Substitutions in a nanobody against a Pseudobutyrivibrio CDI immunity protein

The target was a CDI immunity protein domain-containing protein from Pseudobutyrivibrio: MDLLQELLFLVFQVDGKLDTTAMLRLADNKAAGIEGITCSYNPDDEDYRDGYVTIDYWLGIEDETQYIEKEKFYNALSKLCDKHLEINPEDGEKIRKYLYKIKNDLKI

The starting nanobody, numbered sequentially along its chain: QVQLQESGGGLVQPGGSLRLSCAASGDVDSIDLLGWYRQSPGKQRELVATISNSGRTLHVYSVKGRFTISRENAKNAWYLQMNSLKPEDTGVYYCHAAYDFFLTSWGQGTQVTVSS

Structure prediction before any mutation:
Amino acid sequence: MDLLQELLFLVFQVDGKLDTTAMLRLADNKAAGIEGITCSYNPDDEDYRDGYVTIDYWLGIEDETQYIEKEKFYNALSKLCDKHLEINPEDGEKIRKYLYKIKNDLKI
Amino acid sequence: QVQLQESGGGLVQPGGSLRLSCAASGDVDSIDLLGWYRQSPGKQRELVATISNSGRTLHVYSVKGRFTISRENAKNAWYLQMNSLKPEDTGVYYCHAAYDFFLTSWGQGTQVTVSS
Repeated sequence: MDLLQELLFLVFQVDGKLDTTAMLRLADNKAAGIEGITCSYNPDDEDYRDGYVTIDYWLGIEDETQYIEKEKFYNALSKLCDKHLEINPEDGEKIRKYLYKIKNDLKI
Repeated sequence: QVQLQESGGGLVQPGGSLRLSCAASGDVDSIDLLGWYRQSPGKQRELVATISNSGRTLHVYSVKGRFTISRENAKNAWYLQMNSLKPEDTGVYYCHAAYDFFLTSWGQGTQVTVSS
């Protein structure tokens, strides 16, 4: 499992469902995470890199930073959202609104 | 789908050690991420540590340096080595497996009690 997939499991899922609170935090702050793993595309962050989403992992045995191309990040997140909506279609308006904001902030 | 069974809990004094085990059966090759969670009385279940199928580990701040998650691939078994135990570590510890897209399995839990 790559770090992007681990981020999606740990940060954007809760109790077998999409964590819509994490989606809101990402849309509002250009960053989201839990203790030990975060993603960010906030230009104010020290390790910001234009064109990328930064994934920081710092509570493992070894600390790790990865730079994920913004399109790859968005596509993976959007795919996760689509799978959630197959089971929970009632969340569609909220989740698509968050994805629209994220896409605009990523400039895709 | 997998079945998960925890073992190794018990009563220990502060400063003591325990090693929890999680045995998996079924489609164990499908596990992408295995975690240990704990639930203290009156609180929500919280993450303690994870290990990915690539061997990447995460330990939360409250246990980093004291607990170590590990994997023994040959036995489809995962471990949580718990050292320097504190009363606040008391709770039921659950093994948790995550697969593709929201599919998860939970063990039944094992009690850890840290008390004088």

All structures and effects described here were computed, not measured, with each outcome resting on how a modelled interface was scored.

1. R56L, in CDR2, came out ahead of the starting design in the prediction. The arginine had formed salt bridges with target E6 and E64, whereas the leucine lay against target L59. The nanobody shifted, losing hydrogen bonds from its N53 and T57 while its Y37 gained one to target Q13. A nonpolar side chain may have suited this leucine-bearing surface, though the shift complicated that reading. This candidate became the template for the next substitutions.

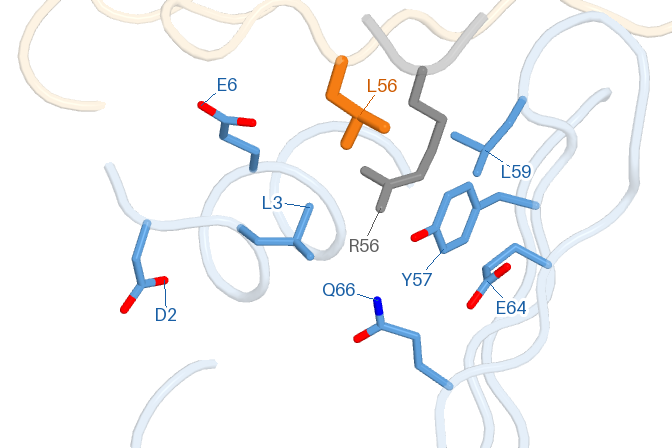
R56L, with the old side chain in gray, the new one in orange and target residues, including L3, E6, L59 and E64, in blue. These views use one predicted model apiece and draw its polar contacts as dashes; the description keeps to bonds found in a majority of the models.

2. F101V/L103Y, both in CDR3, reduced predicted binding and was set aside. F101 had reached target M1, Q5, K79, L80 and K83, of which valine kept only K83. At position 103, tyrosine lost the leucine's contact with target I87 and found no stable partner. Either loss could have been responsible.

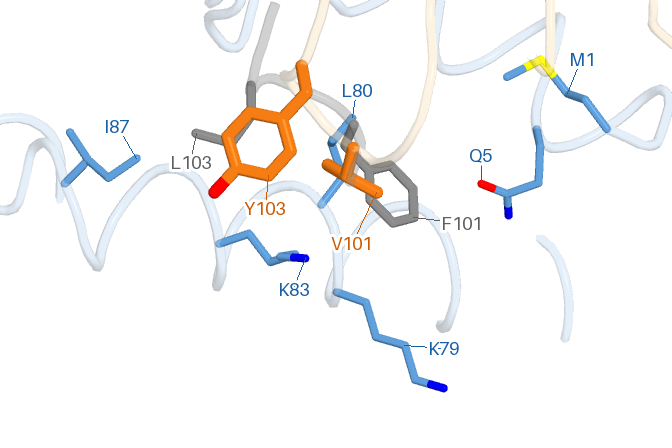
F101V/L103Y with target M1, Q5, K79, L80, K83 and I87.

3. With L33F, in CDR1, predicted binding was improved. Leucine had touched target F9 and L10, and the larger ring extended that contact to M1 and E6. Nanobody S52 and S54 also gained hydrogen bonds to target E6. Fuller coverage of this largely hydrophobic patch may have helped, and F33 joined L56 in the template.

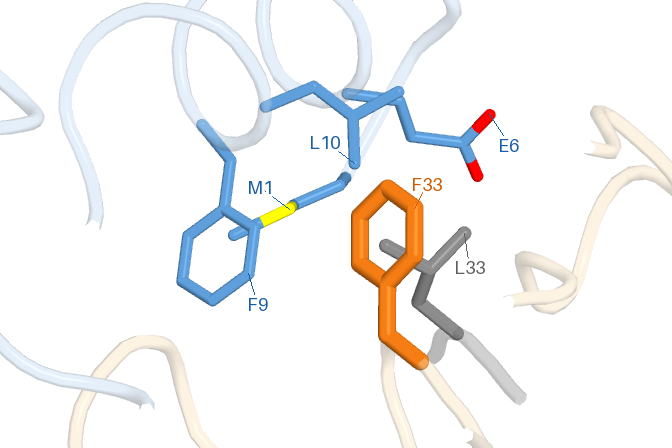
L33F with target M1, E6, F9 and L10.

4. L56I left predicted binding essentially unchanged. In the current template, the leucine touched target L3, E6, L7 and L59, while isoleucine retained only L3. The lost contacts cost little, suggesting that nonpolar character mattered more here than exact shape. Leucine stayed.

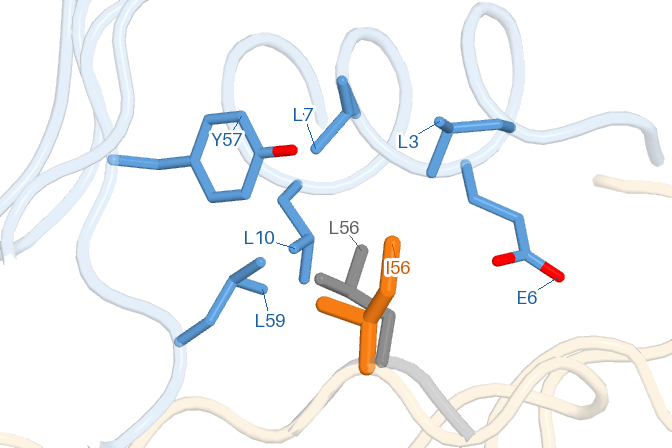
L56I with target L3, E6, L7 and L59.

5. F101L was inferior to the template by the score. Leucine kept target M1 and K83 but gave up Q5, K79 and L80. In this setting the smaller side chain apparently covered too little of the site, and new contacts elsewhere did not compensate. Phenylalanine was retained.

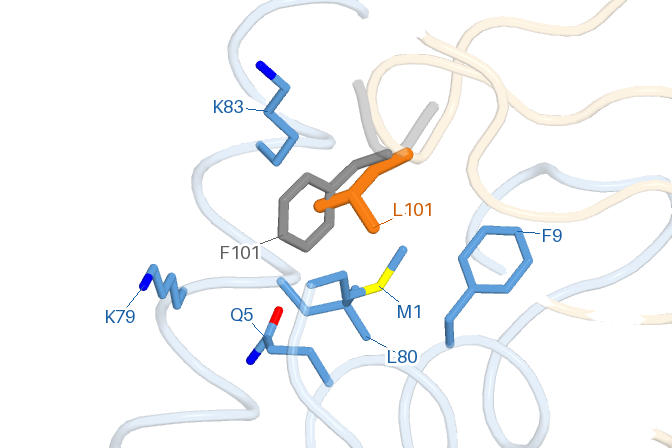
F101L with target M1, Q5, K79, L80 and K83.

6. D32Y, in CDR1, was expected to hurt binding and was not kept. Both aspartate and tyrosine touched only target M1, but with tyrosine present, the neighbouring nanobody F33 lost its own contact with that methionine. The added ring may have interfered with its neighbour without finding a new partner.

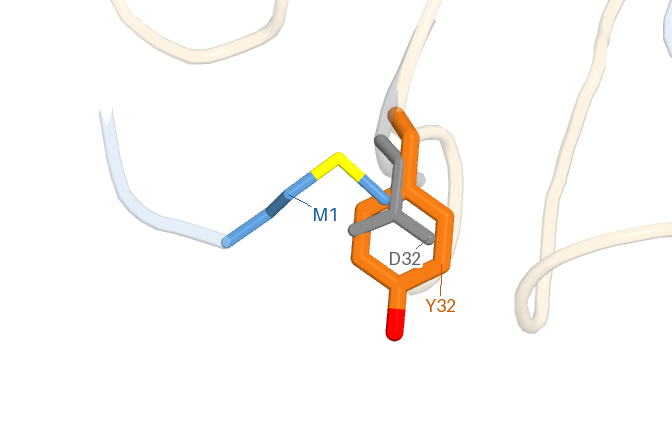
D32Y with target M1.

7. N53D/L56R, both in CDR2, came out far behind in the prediction. N53 had only grazed target E6, and the aspartate made no lasting contact. The restored arginine recovered its salt bridges with target E6 and E64 but lost the leucine's contacts with L7 and L59. The nanobody shifted, and its F101 lost target M1 and K79. This agreed with the first candidate's preference for leucine, although a new negative charge near target E6 could also have contributed. Neither substitution was kept.

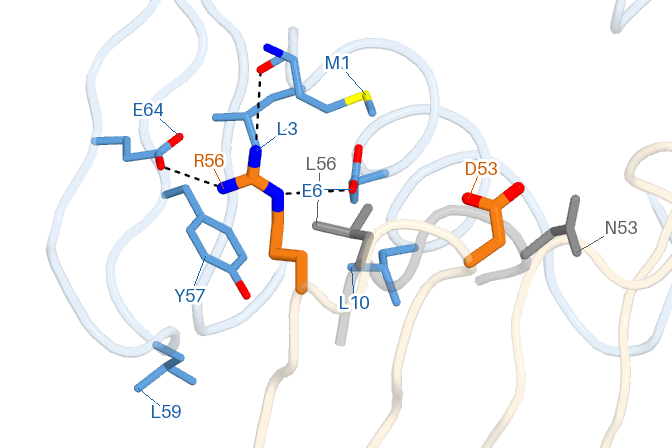
N53D/L56R with target M1, L3, E6, L59 and E64.

8. T57I/L58Y, also in CDR2, was superior by the score. Nanobody position 57 made only glancing contact before and after. At position 58, leucine had touched target L10 and G36, whereas tyrosine lay against L10, I34, E35, I37 and L59 and hydrogen-bonded to the E35 backbone. A ring with a polar tip plausibly suited these hydrophobic side chains and the accessible backbone beside them. The contacts pointed to tyrosine, but the substitutions were not tested separately, and both entered the template.

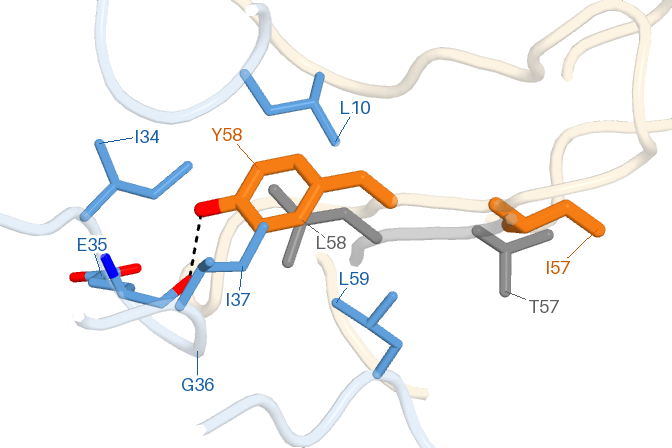
T57I/L58Y with target L10, I34, E35, G36, I37 and L59.

9. Y58I/L103Y lowered predicted binding, so the template stood. Isoleucine lost all the contacts of nanobody Y58, including its hydrogen bond, and touched only target Y57. In CDR3, tyrosine merely brushed target I87, against which leucine had rested. The larger loss of contact was at position 58, but the pairing left the cause unresolved.

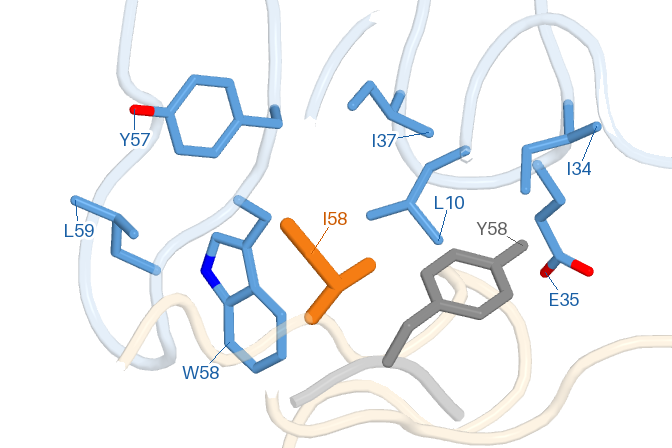
Y58I with target L10, I34, E35, I37, Y57 and L59.

10. For D100S, in CDR3, the prediction was about level with the template. Aspartate had formed a salt bridge with target K83 while sitting close to the like-charged E86. Serine hardly reached K83 and removed both charge interactions, so the lost attraction and the relieved repulsion may have cancelled. Aspartate remained.

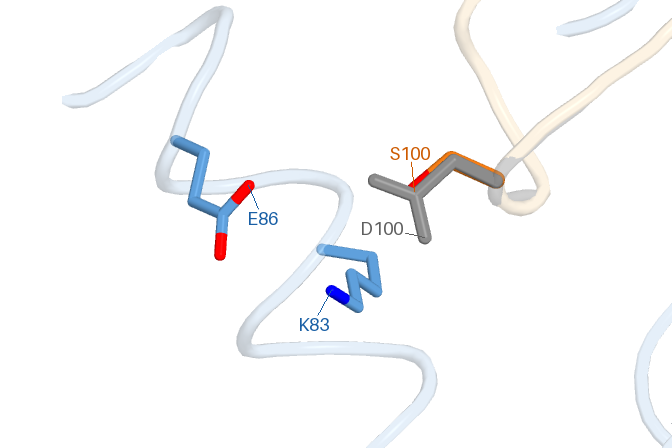
D100S with target K83 and E86.

11. F101L, now on the template carrying I57 and Y58, made no appreciable difference to predicted binding. This time leucine preserved all the phenylalanine's partners, target M1, Q5, K79, L80 and K83, and added F9. The contrast with candidate 5 suggested that leucine was adequate when the rest of the complex let it cover the whole site. The template kept F101.

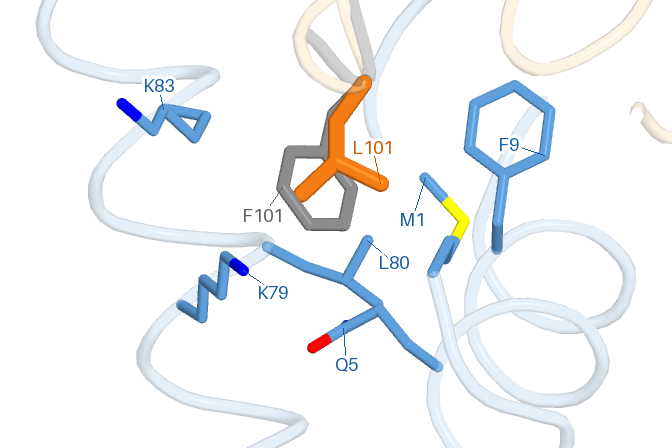
F101L with target M1, Q5, F9, K79, L80 and K83.

12. T104Y, in CDR3, fell behind in the prediction and was dropped. Threonine had scarcely touched target G16, while tyrosine pressed against it and hydrogen-bonded to its backbone. However, nanobody D100 lost its packing against target K83, and nanobody W106 lost target D15. Accommodating the ring may have cost more than the new bond returned.

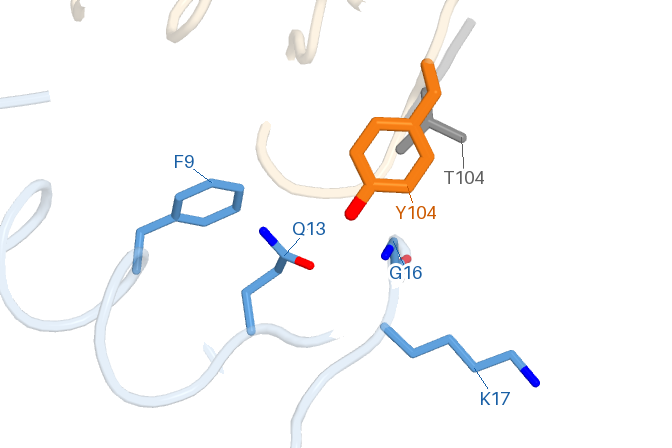
T104Y with target F9, Q13, G16 and K17.

13. F33I left predicted binding about where it was. Isoleucine held target M1 and F9 but lost E6 and L10, while nanobody T50 picked up target L10 and nanobody A98 picked up target F9. Those neighbours may have made up the difference, so an aromatic ring did not appear essential. F33 was retained.

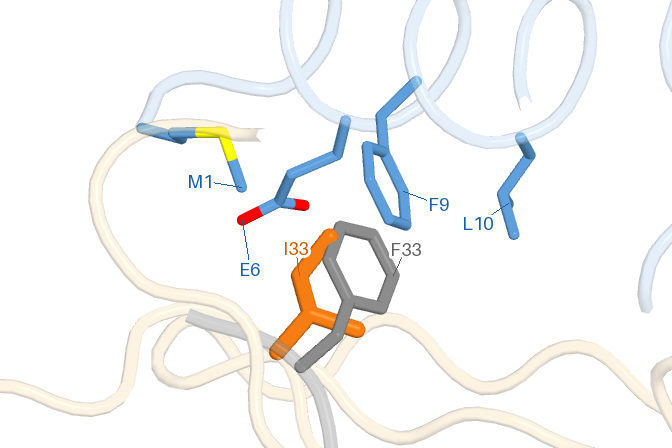
F33I with target M1, E6, F9 and L10.

14. N53D/F102G, spanning CDR2 and CDR3, was expected to weaken binding. Position 53 only skimmed target E6 with either side chain. F102 had nestled among target F9, K17, L18, L80, K83 and H84, whereas glycine made just faint contact with K17 and I87. Nanobody D100 also lost its salt bridge to target K83. Emptying the phenylalanine's site was the likelier cause, although N53D was not tested alone. The pair was discarded.

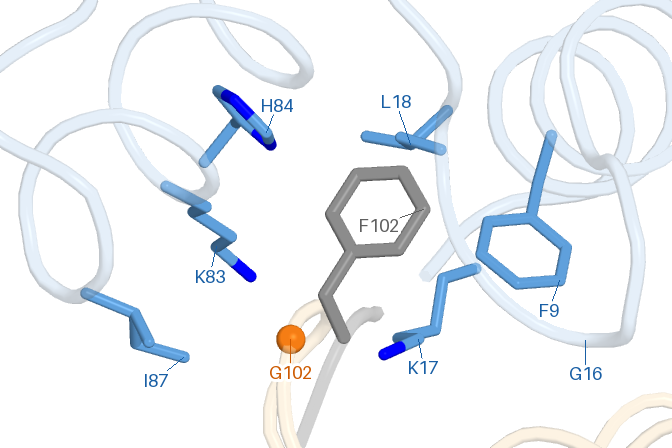
F102G with target F9, K17, L18, K83, H84 and I87.

15. F33Y was inferior by the score and did not replace the template. Tyrosine kept target M1, E6, F9 and L10 and added a hydrogen bond to the E6 backbone, while nanobody S52 lost its packing against E6 and nanobody Y37 lost target D15. The contacts offered no clear explanation, though the hydroxyl may have been costly to bury in a mostly nonpolar patch.

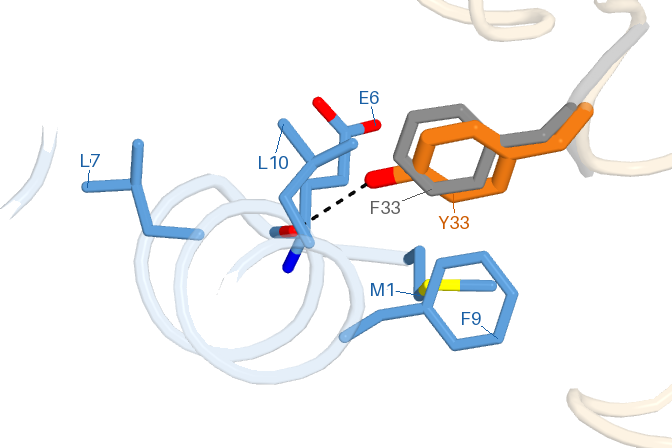
F33Y with target M1, E6, F9 and L10.

16. With F101E, predicted binding was reduced. Glutamate touched target M1, F9, L80 and K83 but lost Q5 and K79, and it formed no salt bridge with either lysine. The site seemed to favor nonpolar contact, probably including the lysines' hydrocarbon stems, over an opposite charge. Phenylalanine stayed in place.

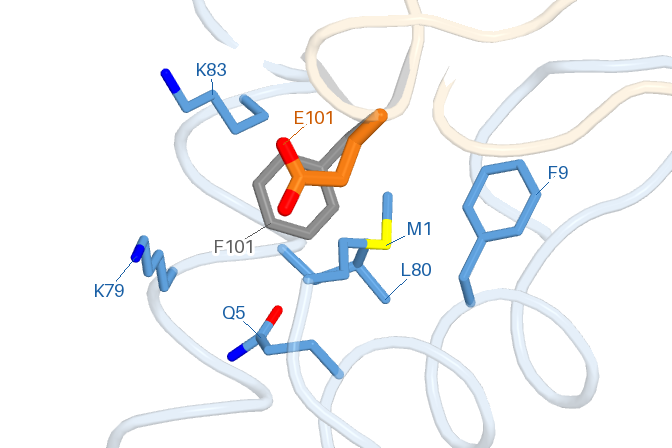
F101E with target M1, F9, K79, L80 and K83.

17. D32E had little effect on predicted binding. Glutamate, like aspartate, touched only target M1, and the surrounding contacts held. The position thus tolerated a slightly longer acid more readily than the tyrosine ring tried earlier. The template kept D32.

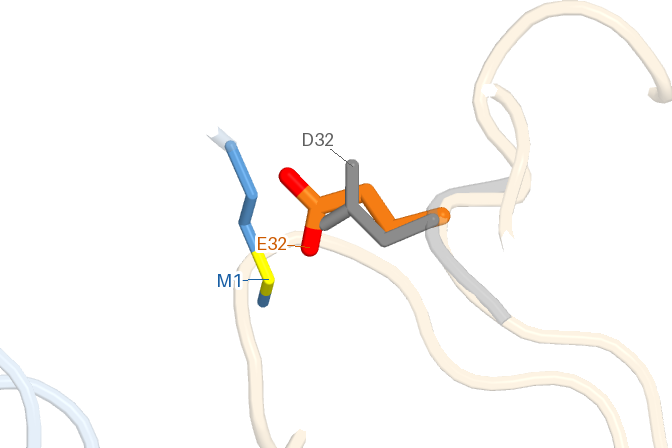
D32E with target M1.

18. F33N came out behind in the prediction and was not adopted. Of target M1, E6, F9 and L10, asparagine held only F9. Nanobody T50 again picked up target L10, as it had with isoleucine, yet the design fared worse than the template. Together with the tyrosine result, this suggested that polar groups were poorly suited to position 33.

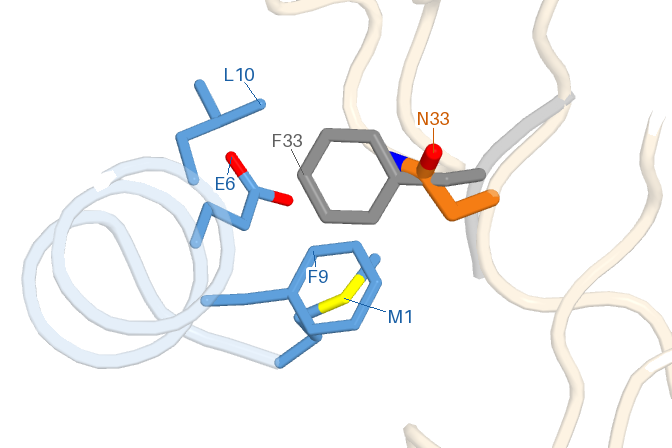
F33N with target M1, E6, F9 and L10.

The best design overall was candidate 8, which carried L33F/R56L/T57I/L58Y. Its interface was modelled with confidence, and it came out far ahead of the start in the prediction.

Its sequence was: QVQLQESGGGLVQPGGSLRLSCAASGDVDSIDFLGWYRQSPGKQRELVATISNSGLIYHVYSVKGRFTISRENAKNAWYLQMNSLKPEDTGVYYCHAAYDFFLTSWGQGTQVTVSS

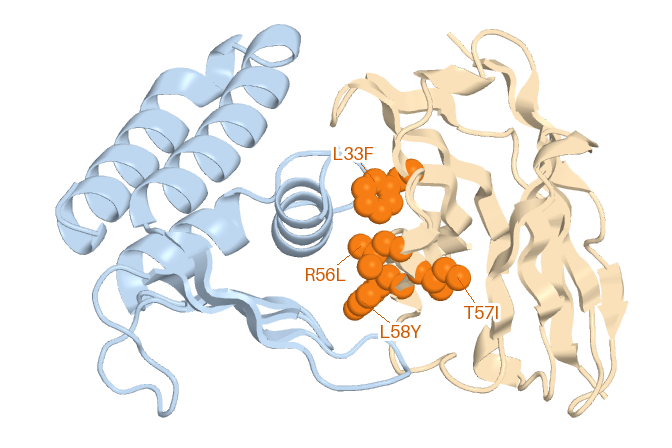
The whole final complex, with the target in pale blue, the nanobody in pale orange and the side chains that differ from the start as orange spheres.

Overall, the predictions favored broad hydrophobic contact with this target. Nanobody position 33 did best with phenylalanine or isoleucine against target M1 and F9, and position 56 with leucine or isoleucine near target L3. The favored design had tyrosine at 58, introduced together with I57, spanning target L10, I34, I37 and L59 and bonding to the E35 backbone. In CDR3, position 101 called for a large nonpolar side chain across target K79, L80 and K83, with phenylalanine more dependable than leucine. F102 among target F9, L18, L80 and H84, and L103 on target I87, also appeared worth keeping, although they were only changed in pairs.

Polar contacts completed the modelled interface: nanobody S52 and S54 with target E6, and framework Y37, R45 and Y61 with target Q13, D15 and the E35 backbone, respectively. The predictions argued against polar side chains at 33, arginine at 56, glutamate at 101 and tyrosine at 32 or 104. An added salt bridge or hydrogen bond was not enough to improve predicted binding when the packing around it suffered.